# Reading an antibody interface with UPF0235 protein A3840_02065

The starting design is an antibody Fv that lays its HC CDR3 across a strand and neighbouring helices of the target, UPF0235 protein A3840_02065 from Alphaproteobacteria. Every structure and outcome here is computed, and none is measured.

Target: MQASGLILHVRVTPNAGRDAIMGVESRDDGTSVLRVRVAAVPDKGKANAALMALLARALDVPKSSLSLVSGETGRIKALAVKGDADLLAARARALA

Starting design: VH: QVQLQESGPGLVEPSGTLSLTCAVSGGSFSHLYYWTWVRQTPGTGLEWIGEIDYKGNTNYNPSLKSRVTISVDKSKNQFSLKLSSVIAADTAAYYCARVGLIRFGADYWGQGTLVTVSS VL: DIQMTQSPSSLSASVGDRVSITCRASQNIDDDLNWYQQKPGKAPKLLINAATTRQSGVPSRVSGSGSGTDFTLTISSLQSEDFATYYCQQNGRNSITFGQGTKVEIK

Folding the sequences together gives this model.
Amino acid sequence: MQASGLILHVRVTPNAGRDAIMGVESRDDGTSVLRVRVAAVPDKGKANAALMALLARALDVPKSSLSLVSGETGRIKALAVKGDADLLAARARALA
Amino acid sequence: QVQLQESGPGLVEPSGTLSLTCAVSGGSFSHLYYWTWVRQTPGTGLEWIGEIDYKGNTNYNPSLKSRVTISVDKSKNQFSLKLSSVIAADTAAYYCARVGLIRFGADYWGQGTLVTVSS
Amino acid sequence: DIQMTQSPSSLSASVGDRVSITCRASQNIDDDLNWYQQKPGKAPKLLINAATTRQSGVPSRVSGSGSGTDFTLTISSLQSEDFATYYCQQNGRNSITFGQGTKVEIK
Repeated sequence: MQASGLILHVRVTPNAGRDAIMGVESRDDGTSVLRVRVAAVPDKGKANAALMALLARALDVPKSSLSLVSGETGRIKALAVKGDADLLAARARALA
Repeated sequence: QVQLQESGPGLVEPSGTLSLTCAVSGGSFSHLYYWTWVRQTPGTGLEWIGEIDYKGNTNYNPSLKSRVTISVDKSKNQFSLKLSSVIAADTAAYYCARVGLIRFGADYWGQGTLVTVSS
Repeated sequence: DIQMTQSPSSLSASVGDRVSITCRASQNIDDDLNWYQQKPGKAPKLLINAATTRQSGVPSRVSGSGSGTDFTLTISSLQSEDFATYYCQQNGRNSITFGQGTKVEIK
């Protein structure tokens, strides 16, 4: 049995009026990204922390379940979410 | 079905404090929502007052921020508005509303309550 | 703070007419715009979120379009239940602000 979870790709807009999840956009390569707003300033450490807190809230998982895989300084980020892959996939689809 | 209902005094004296409560039924305060106050006058239209999330974090309209307090009482399934130092221009219909974290729209509203600032 | 300007302030139309209401943001808000309908004595009702997404129960004759700073609500064939005041609302940055409203009246 292998560890399970999923990878989320997100586009983050910092310095928003509030934290929110705005839906899914399709990219040119056929992949999808979740559009996310965070109130935190564009300082990469603060925006990344706010992003992980928001996603933990939206997916109803512990914040410790999330880790940044790529895009630490970019607008498109990949996050690993540990847990039951089928449950997490269902919760992630509800965010679209 | 989620329902919201405003309550509180309909008349407030100038310089006093406007105090309203929004009772939430058919649902509970969950981590997926913001809880919002909006007011409306014929002259100014709709004006967002502020919001509170499930942890008690608030965000207020900058023009009202110095006079506004929004709070939540999870045990009563209610959230409230206090607006201090009221003037005639604060006379309005006051609405409470639920706003989704996801797609961010006010999908449920109270019926509204008129508050008049008059001596 | 982002100002939202609606046009027109009011209009008169007949059942069956195509009606368009515009909303202009003072700065780019991407697609972070909602449309509400309000009838006299009632609370506003959410029609469109994210500029284009119809809420459940909203008829297909009601549509939203635009992004950035310019947005349009269109009612393709006006019905008697569509006579109301319409508001746009931005939620993309800083605080939430509404347009001043557009009253759609029977001609």

Numbering is sequential along each chain. Antibody residues carry HC (heavy chain) or LC (light chain); all others are the target's. HC Leu101 and HC Arg103 pair backbone to backbone with Ile21. HC Tyr34, HC Glu51 and HC Phe104 surround the loop residue Arg18, while LC Asp31 and LC Asp32 form salt bridges with Arg35 and Arg37.

## Trial 1

HC Glu51 pairs with Arg18, HC Tyr54 rests on Arg57, HC Ile102 on Leu95, and LC Asp32 meets Met22 and Arg37. Is binding impaired by HC Glu51Val, HC Tyr54Glu, HC Ile102Leu and LC Asp32Tyr together?

Yes, severely, in the prediction, and the variant cannot be placed reliably. Removing two acids that face arginines is a plausible cause.

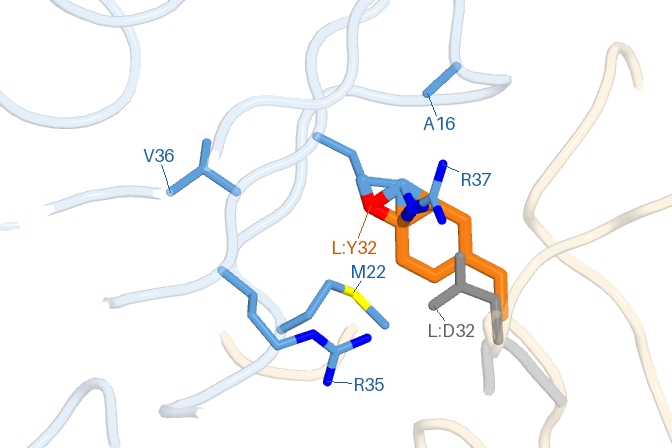
LC Asp32Tyr near Met22, Arg35 and Arg37, with the old side chain gray, the new orange and target residues blue. These views use one predicted model apiece and draw its polar contacts as dashes; only those that persist from model to model count as bonds in the text.

## Trial 2

HC Leu101 lies against Asp19, Leu54 and Arg57. Is complex formation favoured or disfavoured by HC Leu101Tyr?

Strongly disfavoured, as modelled. No dependable arrangement emerges; perhaps the larger ring fits poorly in these surroundings.

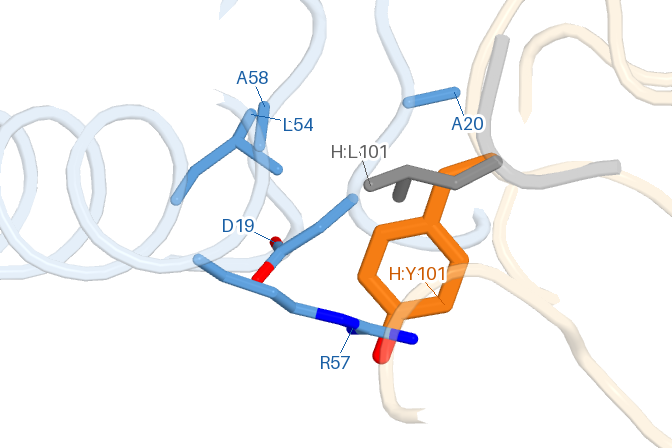
HC Leu101Tyr laid onto the earlier pose, near Asp19, Leu54 and Arg57.

## Trial 3

LC Ala50, in CDR2, makes no lasting target contact. Does LC Ala50Arg sacrifice binding strength?

No, predicted strength improves, and this becomes the running best. The arginine lies against Gly23 and hydrogen-bonds to the Met22 backbone. Reaching the strand probably outweighs having a like charge near Arg35.

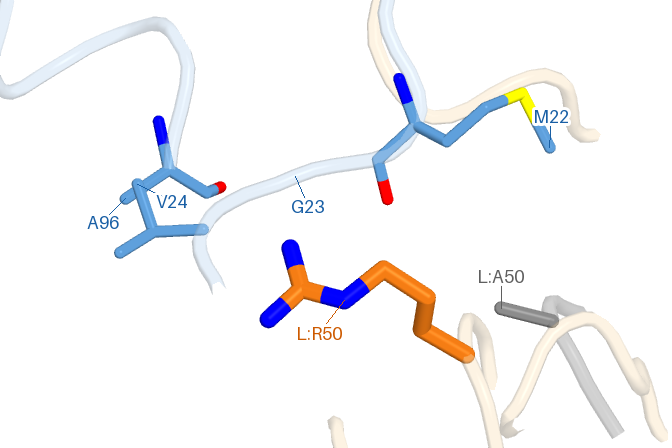
LC Ala50Arg near Met22, Gly23 and Val24.

## Trial 4

HC Leu101 now touches Asp19 and Leu54. Would HC Leu101Tyr bind weaker than the running best, or stronger?

Much weaker, by prediction. The tyrosine keeps the Ile21 backbone bond and meets Leu54 and Arg57, but HC His31 loses a hydrogen bond to Arg57, and LC Arg93 and LC Asn94 lose theirs to Arg18. The ring may shift the fit in this setting.

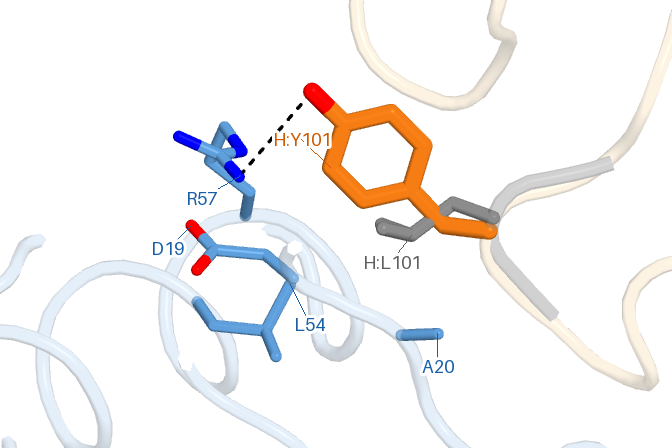
HC Leu101Tyr near Asp19, Leu54 and Arg57.

## Trial 5

Is HC Leu101Ala, which shortens that same leucine, something I'd regret ordering?

Probably; computed binding gets far worse, and the complex is uncertain. Alanine is likely too short to reach Leu54 on the helix.

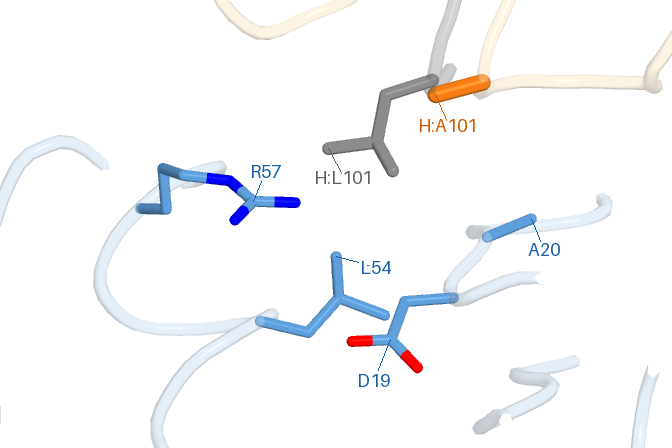
HC Leu101Ala near Asp19, Leu54 and Arg57.

## Trial 6

HC Leu32, in CDR1, only grazes Arg57 and Ala58. Is HC Leu32Phe a gain, a loss or neutral?

A predicted loss. The ring settles on Ala58 and HC Glu51 gains contact with Arg18, so the contacts leave the decline unexplained.

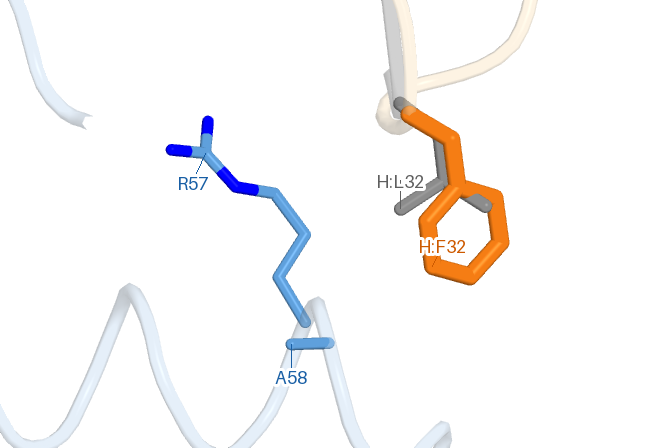
HC Leu32Phe beside Arg57 and Ala58.

## Trial 7

HC Glu51, in CDR2, forms a salt bridge with Arg18. Is binding impaired by HC Glu51Asp?

Not at all; modelled binding is enhanced, giving a new running best. The bridge survives, and HC Asn59 gains contact with Arg18, HC Leu101 with Ile21 and LC Arg50 with Met22. The shorter acid may allow closer seating, although the LC CDR3 bonds to Arg18 and the HC Leu101 contact with Asp19 disappear.

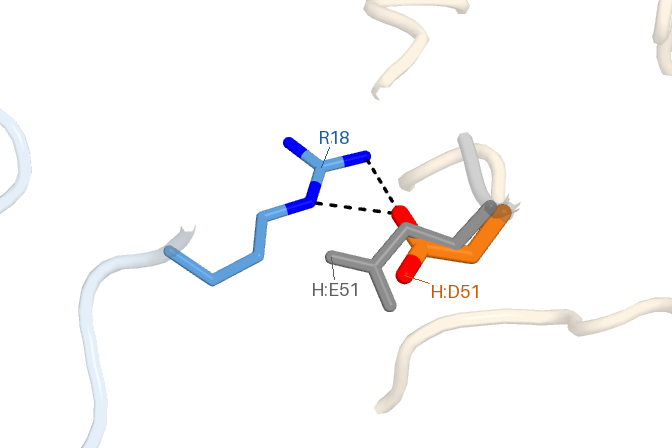
HC Glu51Asp beside Arg18.

## Trial 8

HC Ile52 brushes Arg18, HC Leu101 contacts Ile21 and Leu54, HC Ile102 meets Leu95, and LC Arg50 follows Met22 to Val24. Do HC Ile52Tyr, HC Leu101Asp, HC Ile102Met and LC Arg50Met favour complex formation?

They heavily disfavour it in the prediction, leaving the binding geometry unresolved. Placing a charge against hydrophobic Ile21 and Leu54 is one possible cause.

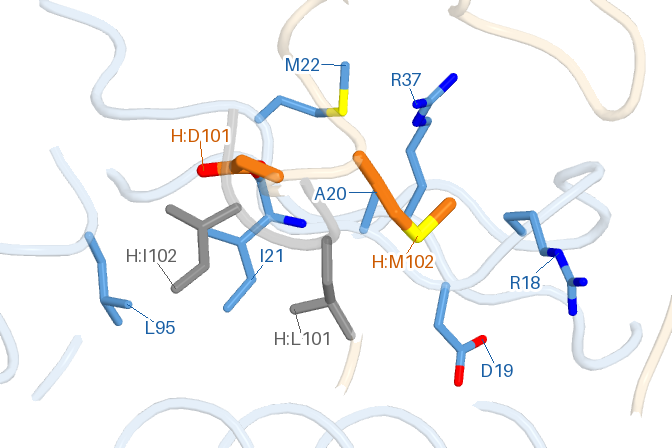
HC Ile102Met and HC Leu101Asp laid onto the earlier pose, near Ile21, Met22 and Leu95.

## Trial 9

HC Leu32 skims the helix, HC Asp53 pairs with Arg18, LC Arg50 lines the strand, and the LC Gly92 backbone bonds to Arg37. Do HC Leu32Val, HC Asp53Ile, LC Arg50Tyr and LC Gly92Lys sacrifice binding strength?

Yes, a great deal of predicted strength. The tyrosine hydrogen-bonds along the strand backbone, but the isoleucine gives up a salt bridge and the lysine brings positive charge near Arg37. Poorer charge matching may dominate.

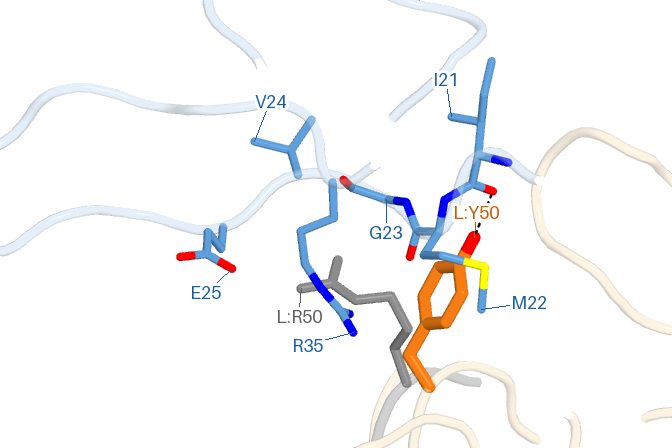
LC Arg50Tyr beside Ile21, Met22 and Gly23.

## Trial 10

HC Tyr34 holds Arg18 and Asp19, HC Ile102 touches Leu95, HC Arg103 bonds to the Ala94 and Ala96 backbones, and LC Arg50 to that of Val24. Would HC Tyr34Lys, HC Ile102Leu, HC Arg103Leu and LC Arg50Lys make binding weaker or stronger?

Far weaker is the expectation, with no trustworthy placement. Leucine cannot supply arginine's side-chain hydrogen bonds, and a lysine beside Arg18 could be repelled.

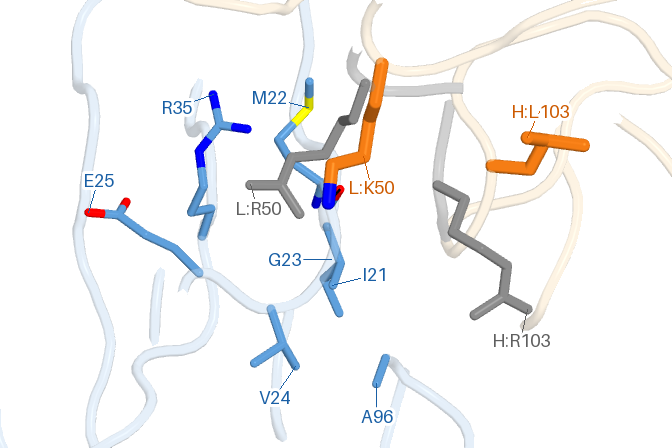
LC Arg50Lys and HC Arg103Leu near Met22, Val24 and Ala96.

## Trial 11

HC Tyr33 has no regular partner, HC Leu101 touches Ile21 and Leu54, LC Asp30 pairs with Arg35, and the LC Asn91 backbone bonds to Arg37. Would I regret ordering HC Tyr33Asp, HC Leu101Tyr, LC Asp30Arg and LC Asn91Asp together?

No, predicted binding improves, and all four enter the running best. HC Tyr101 covers Leu54 and Ala58, while LC Arg30 bridges to Glu25 despite nearby Arg11 and Arg35. LC Asp91 keeps the backbone bond, HC Asp33 stays out of contact, and HC His31 releases Arg57. Since the tyrosine fares badly alone in earlier designs, its fit probably depends on the other changes; no single substitution can take the credit.

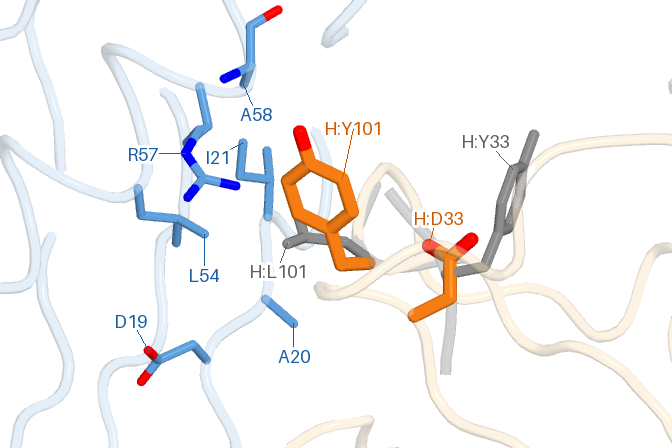
HC Leu101Tyr and HC Tyr33Asp, with Ile21, Leu54, Arg57 and Ala58.

## Trial 12

HC Asn59 and LC Asn94 hold Gly17 and Arg18, LC Arg30 pairs with Glu25, and LC Asp32 with Arg35 and Arg37. Do HC Asn59Glu, LC Arg30Lys, LC Asp32Leu and LC Asn94Ser amount to gain, loss or neither?

A large computed loss, without a credible docked structure. Both the loop's hydrogen bonds and the paired salt bridges may suffer.

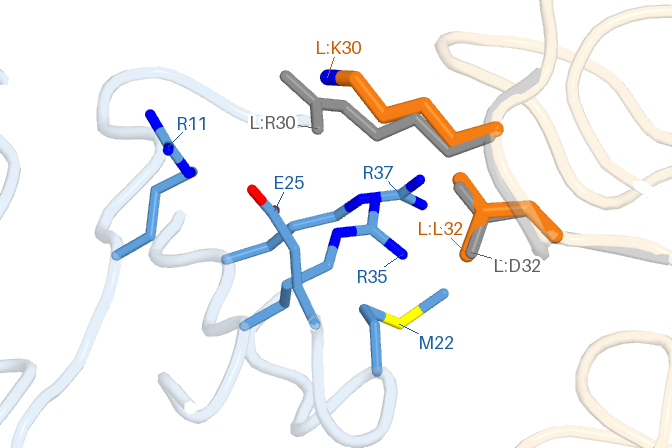
LC Arg30Lys and LC Asp32Leu laid onto the earlier pose, near Glu25, Arg35 and Arg37.

## Trial 13

HC Arg103 bonds to the Ile21 and Ala94 backbones and leans on Ala96. Is binding impaired by HC Arg103Ser?

Yes, greatly, as predicted. Serine retains only the Ile21 bond. LC Arg50 picks up Ala96, but this apparently cannot replace the long side chain's hold on the target's C-terminal end.

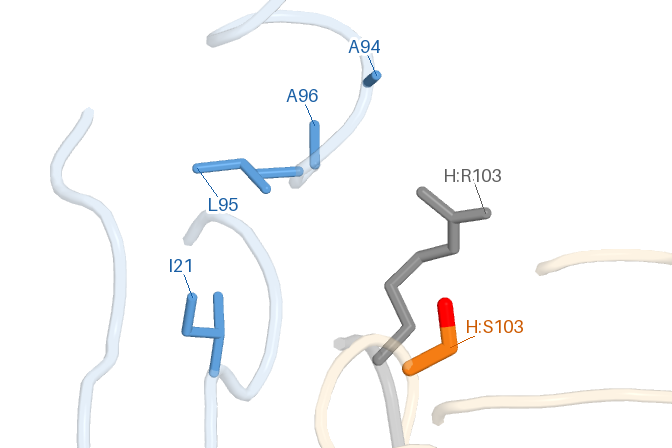
HC Arg103Ser near Ile21, Ala94 and Ala96.

## Trial 14

HC Asp51 pairs with Arg18, HC Phe104 spans Arg18, Ala20 and Met22, LC Asp32 pairs with Arg35 and Arg37, and LC Asp91 bonds to Arg37. Is complex formation favoured by HC Asp51Trp, HC Phe104Leu, LC Asp32Leu and LC Asp91Glu?

It is sharply disfavoured in the model. Both HC Trp51 and LC Leu32 lack their predecessors' salt bridges, and HC Leu104 keeps only Met22. A new bridge from LC Glu91 to Arg18 seems too little compensation.

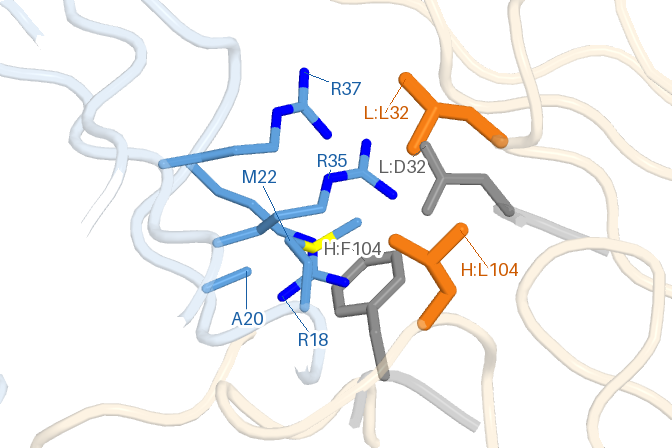
HC Phe104Leu and LC Asp32Leu near Arg18, Met22, Arg35 and Arg37.

## Trial 15

HC Asn59 hydrogen-bonds to the Gly17 backbone and lies against Arg18. Does HC Asn59Asp sacrifice binding strength?

Yes, predicted strength falls steeply, and the pose becomes doubtful. An acid might seem suited to Arg18, but aspartate lacks the amide NH₂ that probably donates to the Gly17 carbonyl.

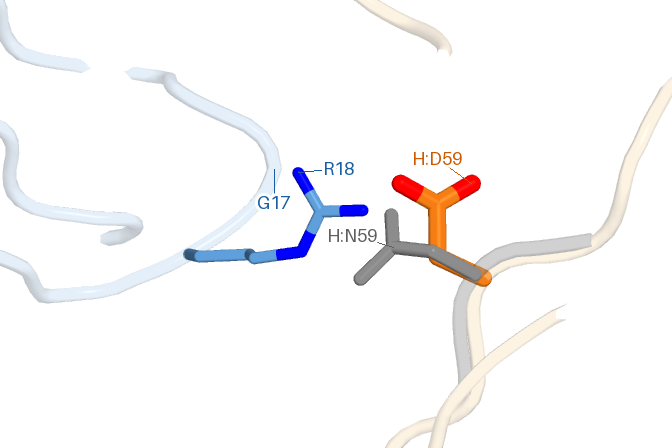
HC Asn59Asp laid onto the earlier pose, beside Gly17 and Arg18.

## Trial 16

HC Tyr34, HC Asp51 and HC Asn59 enclose Arg18, while LC Arg30 reaches Glu25. Would a variant with HC Tyr34Ala, HC Asp51Glu, HC Asn59Tyr and LC Arg30Gln bind weaker than the running best, or stronger?

Much weaker, the prediction says. The glutamate keeps its salt bridge, but the alanine and tyrosine only skim the loop and the glutamine finds no partner. These losses likely outweigh new contacts, including HC Lys55 with Asp19.

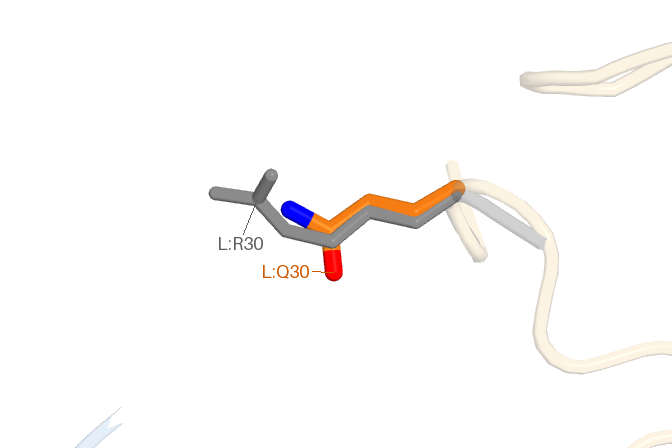
LC Arg30Gln with the old binder laid onto the new pose, and no target residue close enough to draw.

## What does this target want?

The best design comes from trial 11 and is predicted to bind far better than the start, with a confidently modelled interface. It carries HC Tyr33Asp, HC Glu51Asp, HC Leu101Tyr, LC Asp30Arg, LC Ala50Arg and LC Asn91Asp.

Final design: VH: QVQLQESGPGLVEPSGTLSLTCAVSGGSFSHLDYWTWVRQTPGTGLEWIGDIDYKGNTNYNPSLKSRVTISVDKSKNQFSLKLSSVIAADTAAYYCARVGYIRFGADYWGQGTLVTVSS VL: DIQMTQSPSSLSASVGDRVSITCRASQNIRDDLNWYQQKPGKAPKLLINRATTRQSGVPSRVSGSGSGTDFTLTISSLQSEDFATYYCQQDGRNSITFGQGTKVEIK

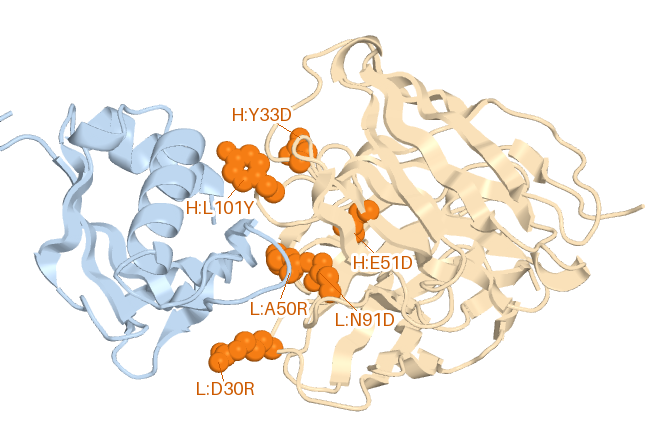
The final complex, target pale blue and binder pale orange, with changed side chains as orange spheres.

The predictions favour backbone pairing with Ile21 through HC positions 101 and 103. Position 101 needs hydrophobic bulk against Leu54, with tyrosine succeeding only alongside other changes, and HC Arg103 supplies reach toward Ala94 and Ala96. Around Arg18, they favour the short acid HC Asp51 and the amide HC Asn59. LC Arg50 suits the strand at Met22.

Support from combined substitutions is less direct for the aromatics HC Tyr34 and HC Phe104, for LC Asp32 facing Arg35 and Arg37, and for LC Arg30 facing Glu25. The predictions argue against shrinking HC 101 or 103, putting an acid at HC 59 or phenylalanine at HC 32, and trading the acids that hold target arginines for hydrophobic side chains.